The target is a bacterial ribbon-helix-helix domain-containing protein.

Target sequence: MRKRSLTIAGHRTSIALEPPFWEALQSIADARKVSLPNLIAEIDETREDPNLSSAIRVFVLAWFRSAARA

Starting antibody Fv, numbered sequentially along each chain: VH: QVQLVQSGAEVKKPGASVKVSCKAFGYTFTRYKIHWVRQAPGQGLEWVGWIFPKSGNAKYAQKFQGRVTMTRDTSISTAYMELSRLRSDDTAVYYCARKDSRSPIIPFDVWGQGTMVTVSS VL: DIQMTQSPSSVSASVGDRVTIACRASQDIINFLNWYQQRPGKAPQLLIYAADDLQSGVPSRFSGSGSGTDFTLTINSLQPEDFATYYCQQGLSEPLTFGGGTKLEIK

This is the structural model for those sequences.
Amino acid sequence: MRKRSLTIAGHRTSIALEPPFWEALQSIADARKVSLPNLIAEIDETREDPNLSSAIRVFVLAWFRSAARA
Amino acid sequence: QVQLVQSGAEVKKPGASVKVSCKAFGYTFTRYKIHWVRQAPGQGLEWVGWIFPKSGNAKYAQKFQGRVTMTRDTSISTAYMELSRLRSDDTAVYYCARKDSRSPIIPFDVWGQGTMVTVSS
Amino acid sequence: DIQMTQSPSSVSASVGDRVTIACRASQDIINFLNWYQQRPGKAPQLLIYAADDLQSGVPSRFSGSGSGTDFTLTINSLQPEDFATYYCQQGLSEPLTFGGGTKLEIK
């Protein structure tokens, strides 16, 4: 588990994710041409899950399930 | 049934503003972003931006930044797009379309019927 | 910004024909490519998303293929109601961008 502090939508936020999820999240941000903080802000805004780290993991899973179908 | 119903056609002079409405039916309004896309006569489709009704946050294509404002009223399931300082090349049909906020891949699955905005002197 | 290029800009074909429309992205969009049909005077309608997934209610004569930068829409056994303009659109990054459209005229 790696904890990182990021500024998300103007607020300092501390997020804990396993290193493979940080790497995956960065890969998604690169593919979409957005910053990592902005990608996380998008996930945070649209999530149903009250836990941000959990919402991020679910988002990463959904992305790779969709993109891997090719 | 799911649908988006837009306000009627508008004729405006250059320099005026127009506000187009988009009313949602048959689904949870706050779960989908509302995107706006325009189409000039005989031309293709151009993305204007989106609003997320749950938060009220909006994002605009750089071309429209400073001239467009997107708002919503969740009590009547309605999104709005206002475009100011109109010019003749803003003449287009303006569409609203919804996008599932939780799906990375599903795009605009429901569109409004379009609102013709004509800008002429 | 990601530019989307469609070809041809128009095509005439007969009922029963197979038609293929090409779409090219200026950079890799993985499979985030959507196809819309717009009948004259109507709003666009989603046909295909994620390059090859048919939207619910879309006839099986429509199919999509491709990944990365090169994509195709194929209509098998063209029907009279398929007279429309077809647009591809990338959904990977903002601004979301559309191809210029392909007008399909039925002889």

All structures and effects here come from comparing predicted interfaces, not from measurement.

## Design 1: heavy 57

Heavy Asn57His is predicted to be neutral. In CDR-H2, the asparagine lies against target Glu45 and hydrogen bonds to it, whereas histidine only grazes it. That bond therefore seems to contribute little, perhaps because heavy Ser55 also bonds to Glu45. The starting Fv remains the parent sequence.

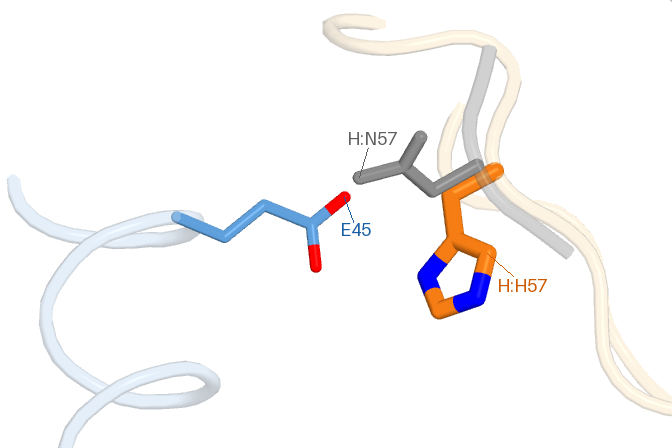
Heavy Asn57His beside target Glu45, with the old side chain in gray, the new one in orange and the target in blue. The close-ups each come from a single predicted structure, whose polar contacts are dashed; some don't hold up in repeat predictions, and the text doesn't count them.

## Design 2: heavy 102, light 92

Heavy Arg102Tyr with light Leu92Thr scores far below the parent sequence and is dropped. Heavy Arg102, in CDR-H3, forms a salt bridge with target Glu48. Light Leu92, in CDR-L3, rests against target Ala31, Arg32 and Trp63, and its backbone bonds to Arg32. The variant cannot be placed reliably, so its contacts are unknown. Losing the positive charge, the hydrophobic bulk or both could be responsible.

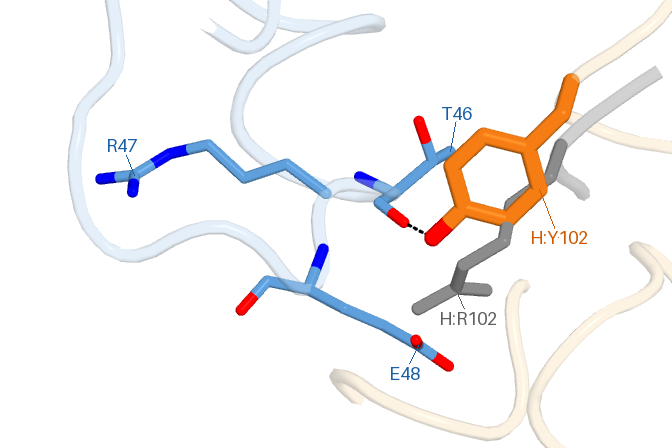
Heavy Arg102Tyr with target Thr46, Arg47 and Glu48.

## Design 3: heavy 33 and 101

Heavy Lys33Val and heavy Ser101Gly are together predicted to be beneficial, and both enter the parent sequence. At position 33 in CDR-H1, lysine and valine alike only brush target Thr46. In CDR-H3, Ser101 leans on that threonine, while Gly101 hydrogen bonds to it through the backbone, as heavy Arg102 now does too. Glycine may let the loop present its main chain more closely, though neither substitution is tested alone. Nearby, heavy Phe52 trades target Thr46 for Glu42, and heavy Asn57 loses its bond to Glu45.

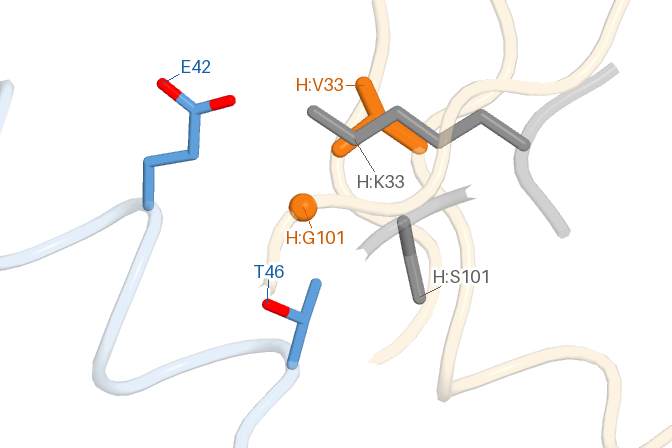
Heavy Ser101Gly and Lys33Val with target Glu42 and Thr46.

## Design 4: heavy 101, light 31

Combining heavy Gly101Glu with light Asn31Tyr is predicted to be strongly deleterious, and neither is kept. In the parent sequence, heavy Gly101 bonds to target Thr46, while light Asn31, in CDR-L1, bonds to target Ser66 and touches Ala70. No dependable binding mode emerges for the variant. Glutamate may be repelled by the acidic stretch around Thr46, and tyrosine may be too large for the asparagine's place.

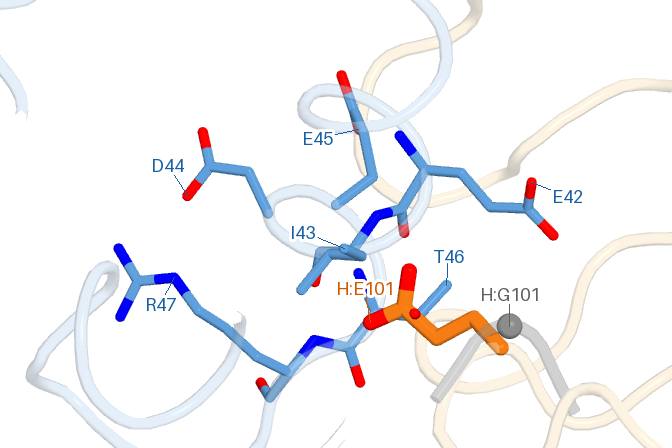
Heavy Gly101Glu, laid onto the earlier design's pose, with target Glu42, Ile43, Asp44, Glu45, Thr46 and Arg47.

## Design 5: light 31

On its own, light Asn31Asp scores far below the parent sequence, so asparagine stays. Asn31 hydrogen bonds to both the backbone and the side chain of target Ser66, and with aspartate the model finds no convincing placement. The two residues are nearly the same size, which points to chemistry. Aspartate cannot donate a hydrogen bond to a backbone carbonyl, and it brings a negative charge to the C-terminal end of a target helix, where that is generally unfavorable.

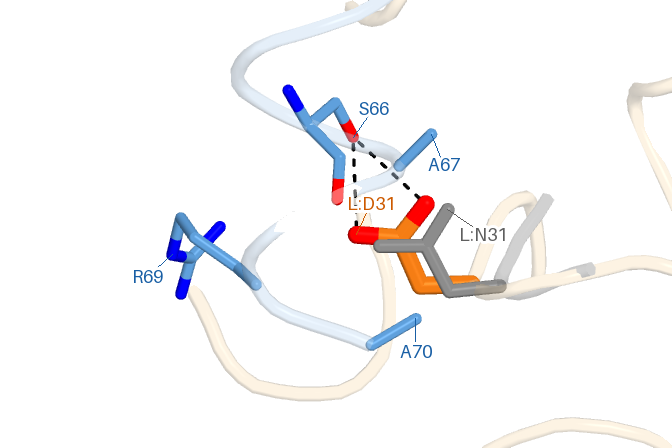
Light Asn31Asp with target Ser66, Ala67, Arg69 and Ala70.

## Design 6: heavy 57 and 101

Heavy Asn57Lys with the reversion heavy Gly101Ser is predicted to be deleterious and is set aside. Lys57 reaches target Glu45, which the asparagine hardly meets, but Ser101 lacks the glycine's backbone bond to Thr46. The binder shifts: heavy Val33, Trp50 and Phe52 gather on target Thr46, Phe52 leaves Glu42 and Glu45, and heavy Ser55 loses its bond to Glu45. This fits a useful role for glycine, although the lysine may share the blame.

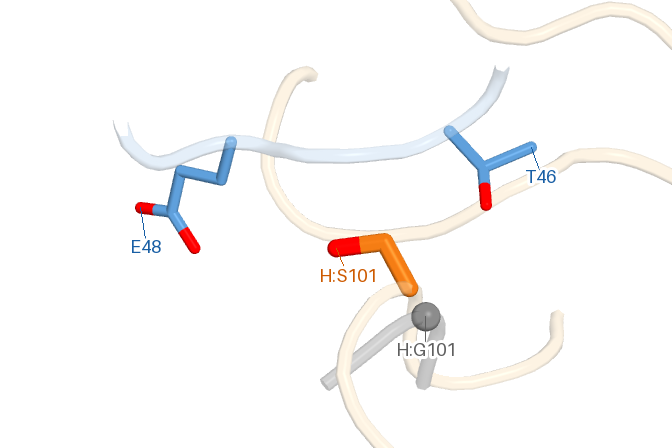
Heavy Gly101Ser with target Thr46 and Glu48, the old binder laid onto the new pose.

## Design 7: heavy 33, light 94

The pair heavy Val33Ala and light Glu94Asp scores below the parent sequence and is not retained. Alanine gives up the valine's marginal contact with target Thr46. In CDR-L3, Glu94 makes a backbone-to-backbone hydrogen bond with target Arg32, whereas aspartate holds no consistent contact. Heavy Arg102 also loses its backbone bond to Thr46. Shortening side chains can apparently disturb main-chain bonds, perhaps by changing how the loops sit.

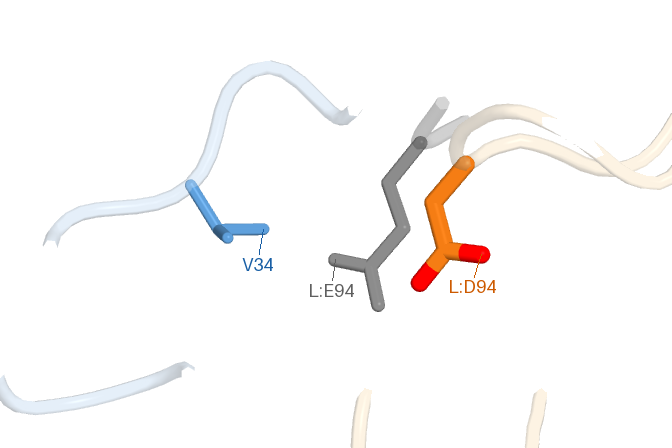
Light Glu94Asp with target Val34.

## Design 8: heavy 104, light 30

With heavy Pro104Ala and light Ile30Leu, the design scores far below the parent sequence and is discarded. The CDR-H3 proline sits on a hydrophobic patch formed by target Phe59, Ala62 and Trp63, and the CDR-L1 isoleucine covers target Ala67. The variant's placement is too uncertain to read. Alanine would offer less surface and a less rigid loop, a plausible cause, but the different branching of leucine could also matter.

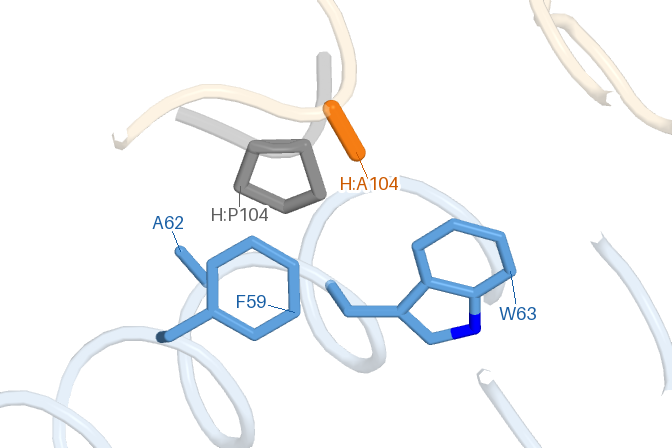
Heavy Pro104Ala with target Phe59, Ala62 and Trp63.

## Design 9: heavy 52

The single substitution heavy Phe52Leu is predicted to be strongly beneficial and joins the parent sequence. Leucine contacts the same target residues as phenylalanine: Ala41, Glu42 and Glu45. The gains appear elsewhere in CDR-H2, where heavy Trp50 now rests on target Asn38 and heavy Asn57 hydrogen bonds to it. Replacing the ring with leucine probably lets the loop settle more fully along this helix.

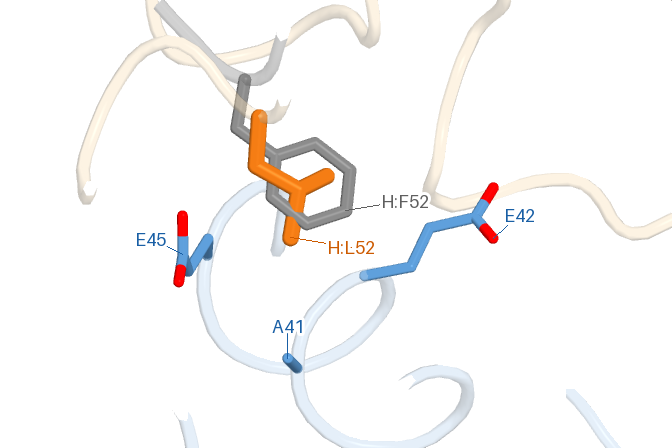
Heavy Phe52Leu with target Ala41, Glu42 and Glu45.

## Design 10: heavy 33 and 52

Heavy Val33Tyr plus heavy Leu52Tyr scores far below the parent sequence, which is unchanged. Val33 and Leu52 both lie against target Glu42. The tyrosines meet Thr46 instead, and position 52 also loses Ala41. Heavy Trp50 leaves target Asn38, while heavy Lys54 and Ser55 each lose a contact with Glu45. One or both rings probably crowd CDR-H2 out of its close fit.

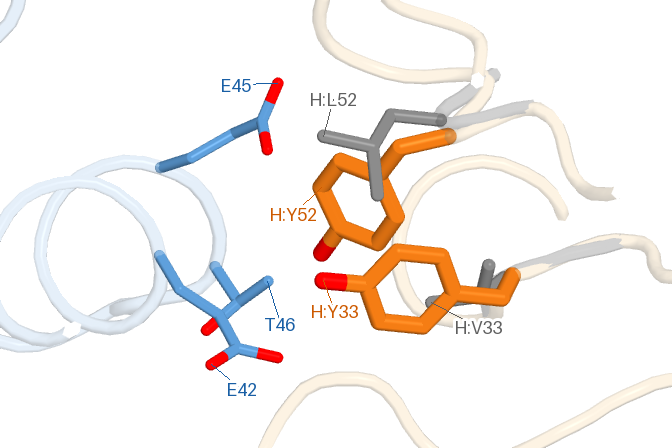
Heavy Leu52Tyr and Val33Tyr with target Glu42, Glu45 and Thr46, the old binder laid onto the new pose.

## Design 11: heavy 99, light 50

Heavy Lys99Trp and light Ala50Gln are jointly predicted to be deleterious and are left behind. Lys99, in CDR-H3, forms a salt bridge with target Glu42, although it also sits near the like charge of target Arg32. Tryptophan makes no lasting contact. In CDR-L2, Ala50 only skims target Ser66, whereas glutamine bonds to the Ser66 backbone and to Arg69. Light Phe32 gains target Ala67, and light Leu92 loses Trp63. The lost salt bridge may outweigh the added bonds, but the two effects cannot be separated.

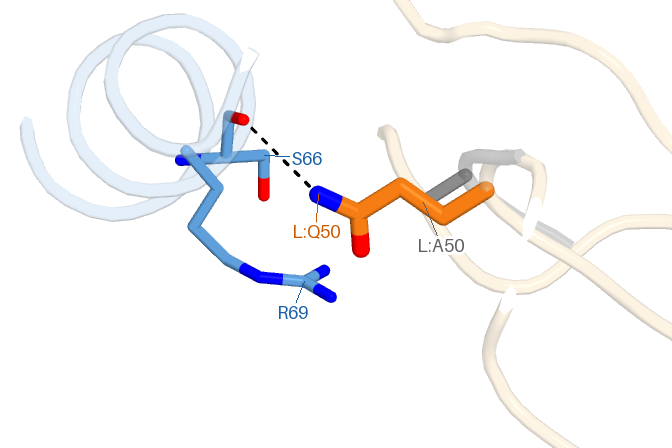
Light Ala50Gln with target Ser66 and Arg69.

## Design 12: heavy 31, light 93

Heavy Arg31Lys with light Ser93Ala scores about level with the parent sequence and is not adopted. In CDR-H1, the arginine lies against target Glu48, while lysine touches Thr46 and bonds to the Arg47 backbone. In CDR-L3, alanine keeps the serine's contact with target Arg32 but not with Lys33. These conservative substitutions are either both tolerated or offset each other.

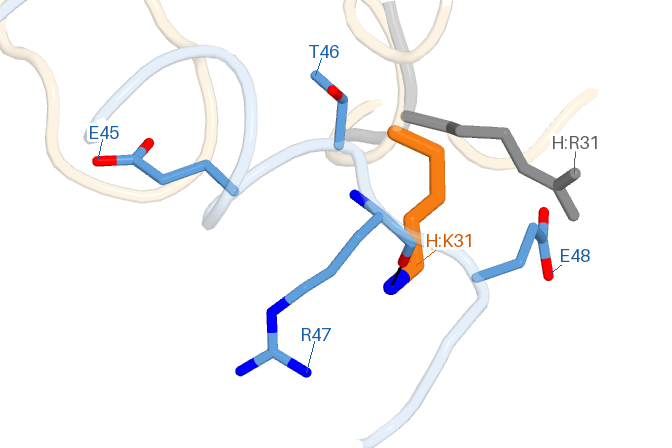
Heavy Arg31Lys with target Glu45, Thr46, Arg47 and Glu48.

## Design 13: heavy 52 and 105

The reversion heavy Leu52Phe, paired with heavy Ile105Glu, is predicted to be strongly deleterious, and both are dropped. Phenylalanine loses target Ala41, heavy Trp50 and Asn57 let go of Asn38, and heavy Val33 leaves Glu42. In CDR-H3, glutamate keeps the isoleucine's contact with target Ser66 but not with Ala62. Undoing design 9 could explain the whole decline, so the cost of a charge at heavy 105 remains unclear.

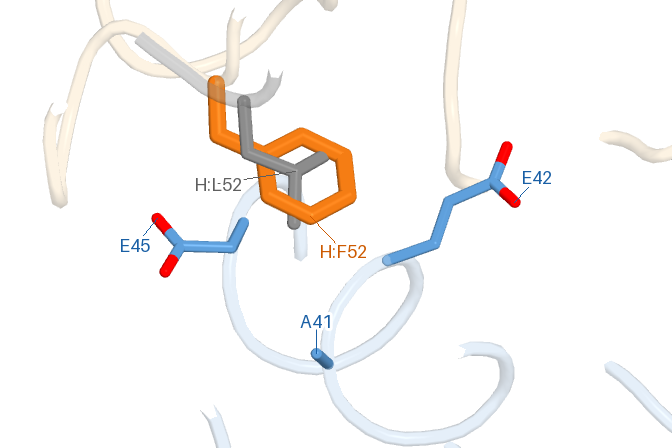
Heavy Leu52Phe with target Ala41, Glu42 and Glu45.

## Design 14: heavy 57 and 105

Heavy Asn57Leu with heavy Ile105Val scores above the parent sequence and replaces it. Leucine gives up the hydrogen bond to target Asn38 and only grazes Ala9, Asn38 and Ala41. Valine touches target Ala62 and Ser66 more lightly than isoleucine. These thinner contacts do not explain the gain. A new salt bridge from light Glu94 to target Arg32 may contribute, although light Leu92 loses its contact with Trp63 and light Ser93 with Arg32.

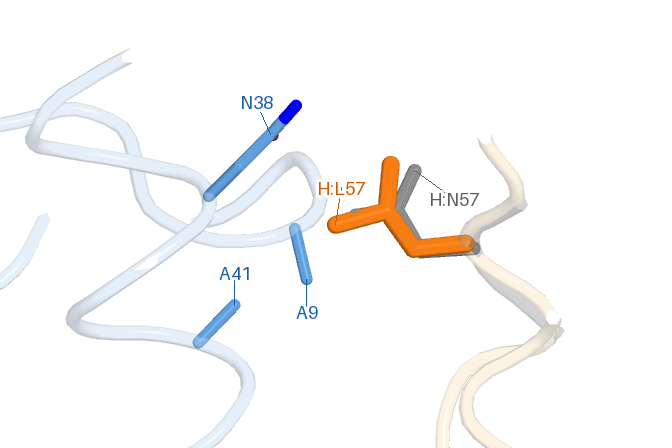
Heavy Asn57Leu with target Ala9, Asn38 and Ala41.

## Design 15: heavy 33 and 52

Together, heavy Val33Tyr and heavy Leu52Ile score far below the parent sequence, and neither is carried forward. Tyrosine keeps the valine's contact with target Glu42, adds a hydrogen bond to it and reaches Thr46. Isoleucine exchanges target Ala41 for Thr46. Heavy Trp50 moves from target Asn38 to Glu42, heavy Ser55 loses its backbone bond to Glu45, and heavy Lys59 loses its bond to the backbone of target Lys33. The resemblance to design 10 casts suspicion on the shared tyrosine, though a beta-branched residue at heavy 52 may also fit poorly.

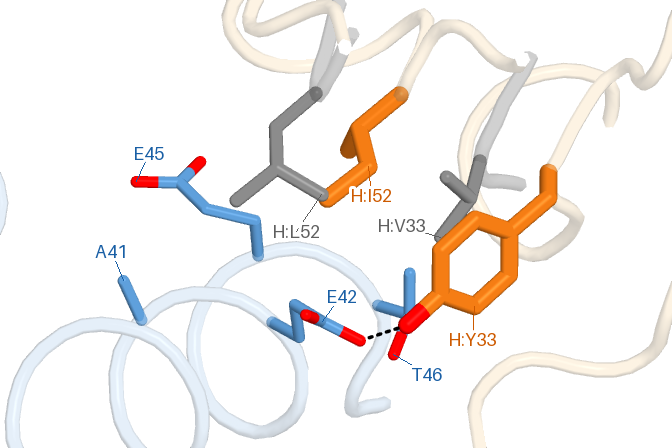
Heavy Leu52Ile and Val33Tyr with target Ala41, Glu42, Glu45 and Thr46.

## What the predictions favor

Design 14 is the best overall and scores far above the starting Fv. It carries heavy Lys33Val, Phe52Leu, Asn57Leu, Ser101Gly and Ile105Val, with the light chain unchanged.

Final sequence: VH: QVQLVQSGAEVKKPGASVKVSCKAFGYTFTRYVIHWVRQAPGQGLEWVGWILPKSGLAKYAQKFQGRVTMTRDTSISTAYMELSRLRSDDTAVYYCARKDGRSPVIPFDVWGQGTMVTVSS VL: DIQMTQSPSSVSASVGDRVTIACRASQDIINFLNWYQQRPGKAPQLLIYAADDLQSGVPSRFSGSGSGTDFTLTINSLQPEDFATYYCQQGLSEPLTFGGGTKLEIK

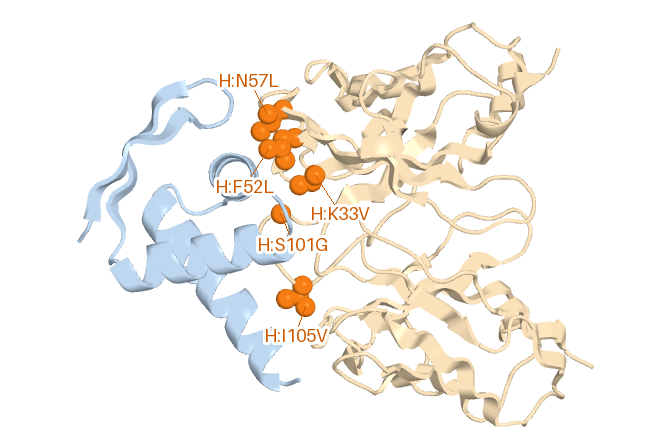
The whole final complex, with the target in pale blue, the binder in pale orange and side chains that differ from the start as orange spheres.

Along the target helix from Asn38 to Thr46, the predictions favor modest aliphatic side chains. Leucine at heavy 52 is the only gain traced to a single substitution. Valine at heavy 33 and glycine at heavy 101 are supported as a pair, as are leucine at heavy 57 and, across the interface, valine at heavy 105. Heavy Lys54, Ser55 and Arg102 supply backbone hydrogen bonds to target Glu45 and Thr46.

On the helix bearing target Trp63, the favored design keeps hydrophobic cover from heavy Pro104 and light Ile30 and Phe32, with a neutral amide at light 31 for target Ser66. Complementary charges surround these contacts: heavy Arg31 and Arg102 meet target Glu48, light Asp52 and Asp53 meet target Arg69, and light Glu94 meets target Arg32.

The predictions argue most directly against aspartate at light 31 and phenylalanine at heavy 52. Paired substitutions also suggest avoiding tyrosine at heavy 33 or 52, glutamate at heavy 101, and the removal of heavy Lys99, Arg102 or Pro104. An added hydrogen bond does not appear to compensate for pulling CDR-H2 away from target Asn38 and Ala41.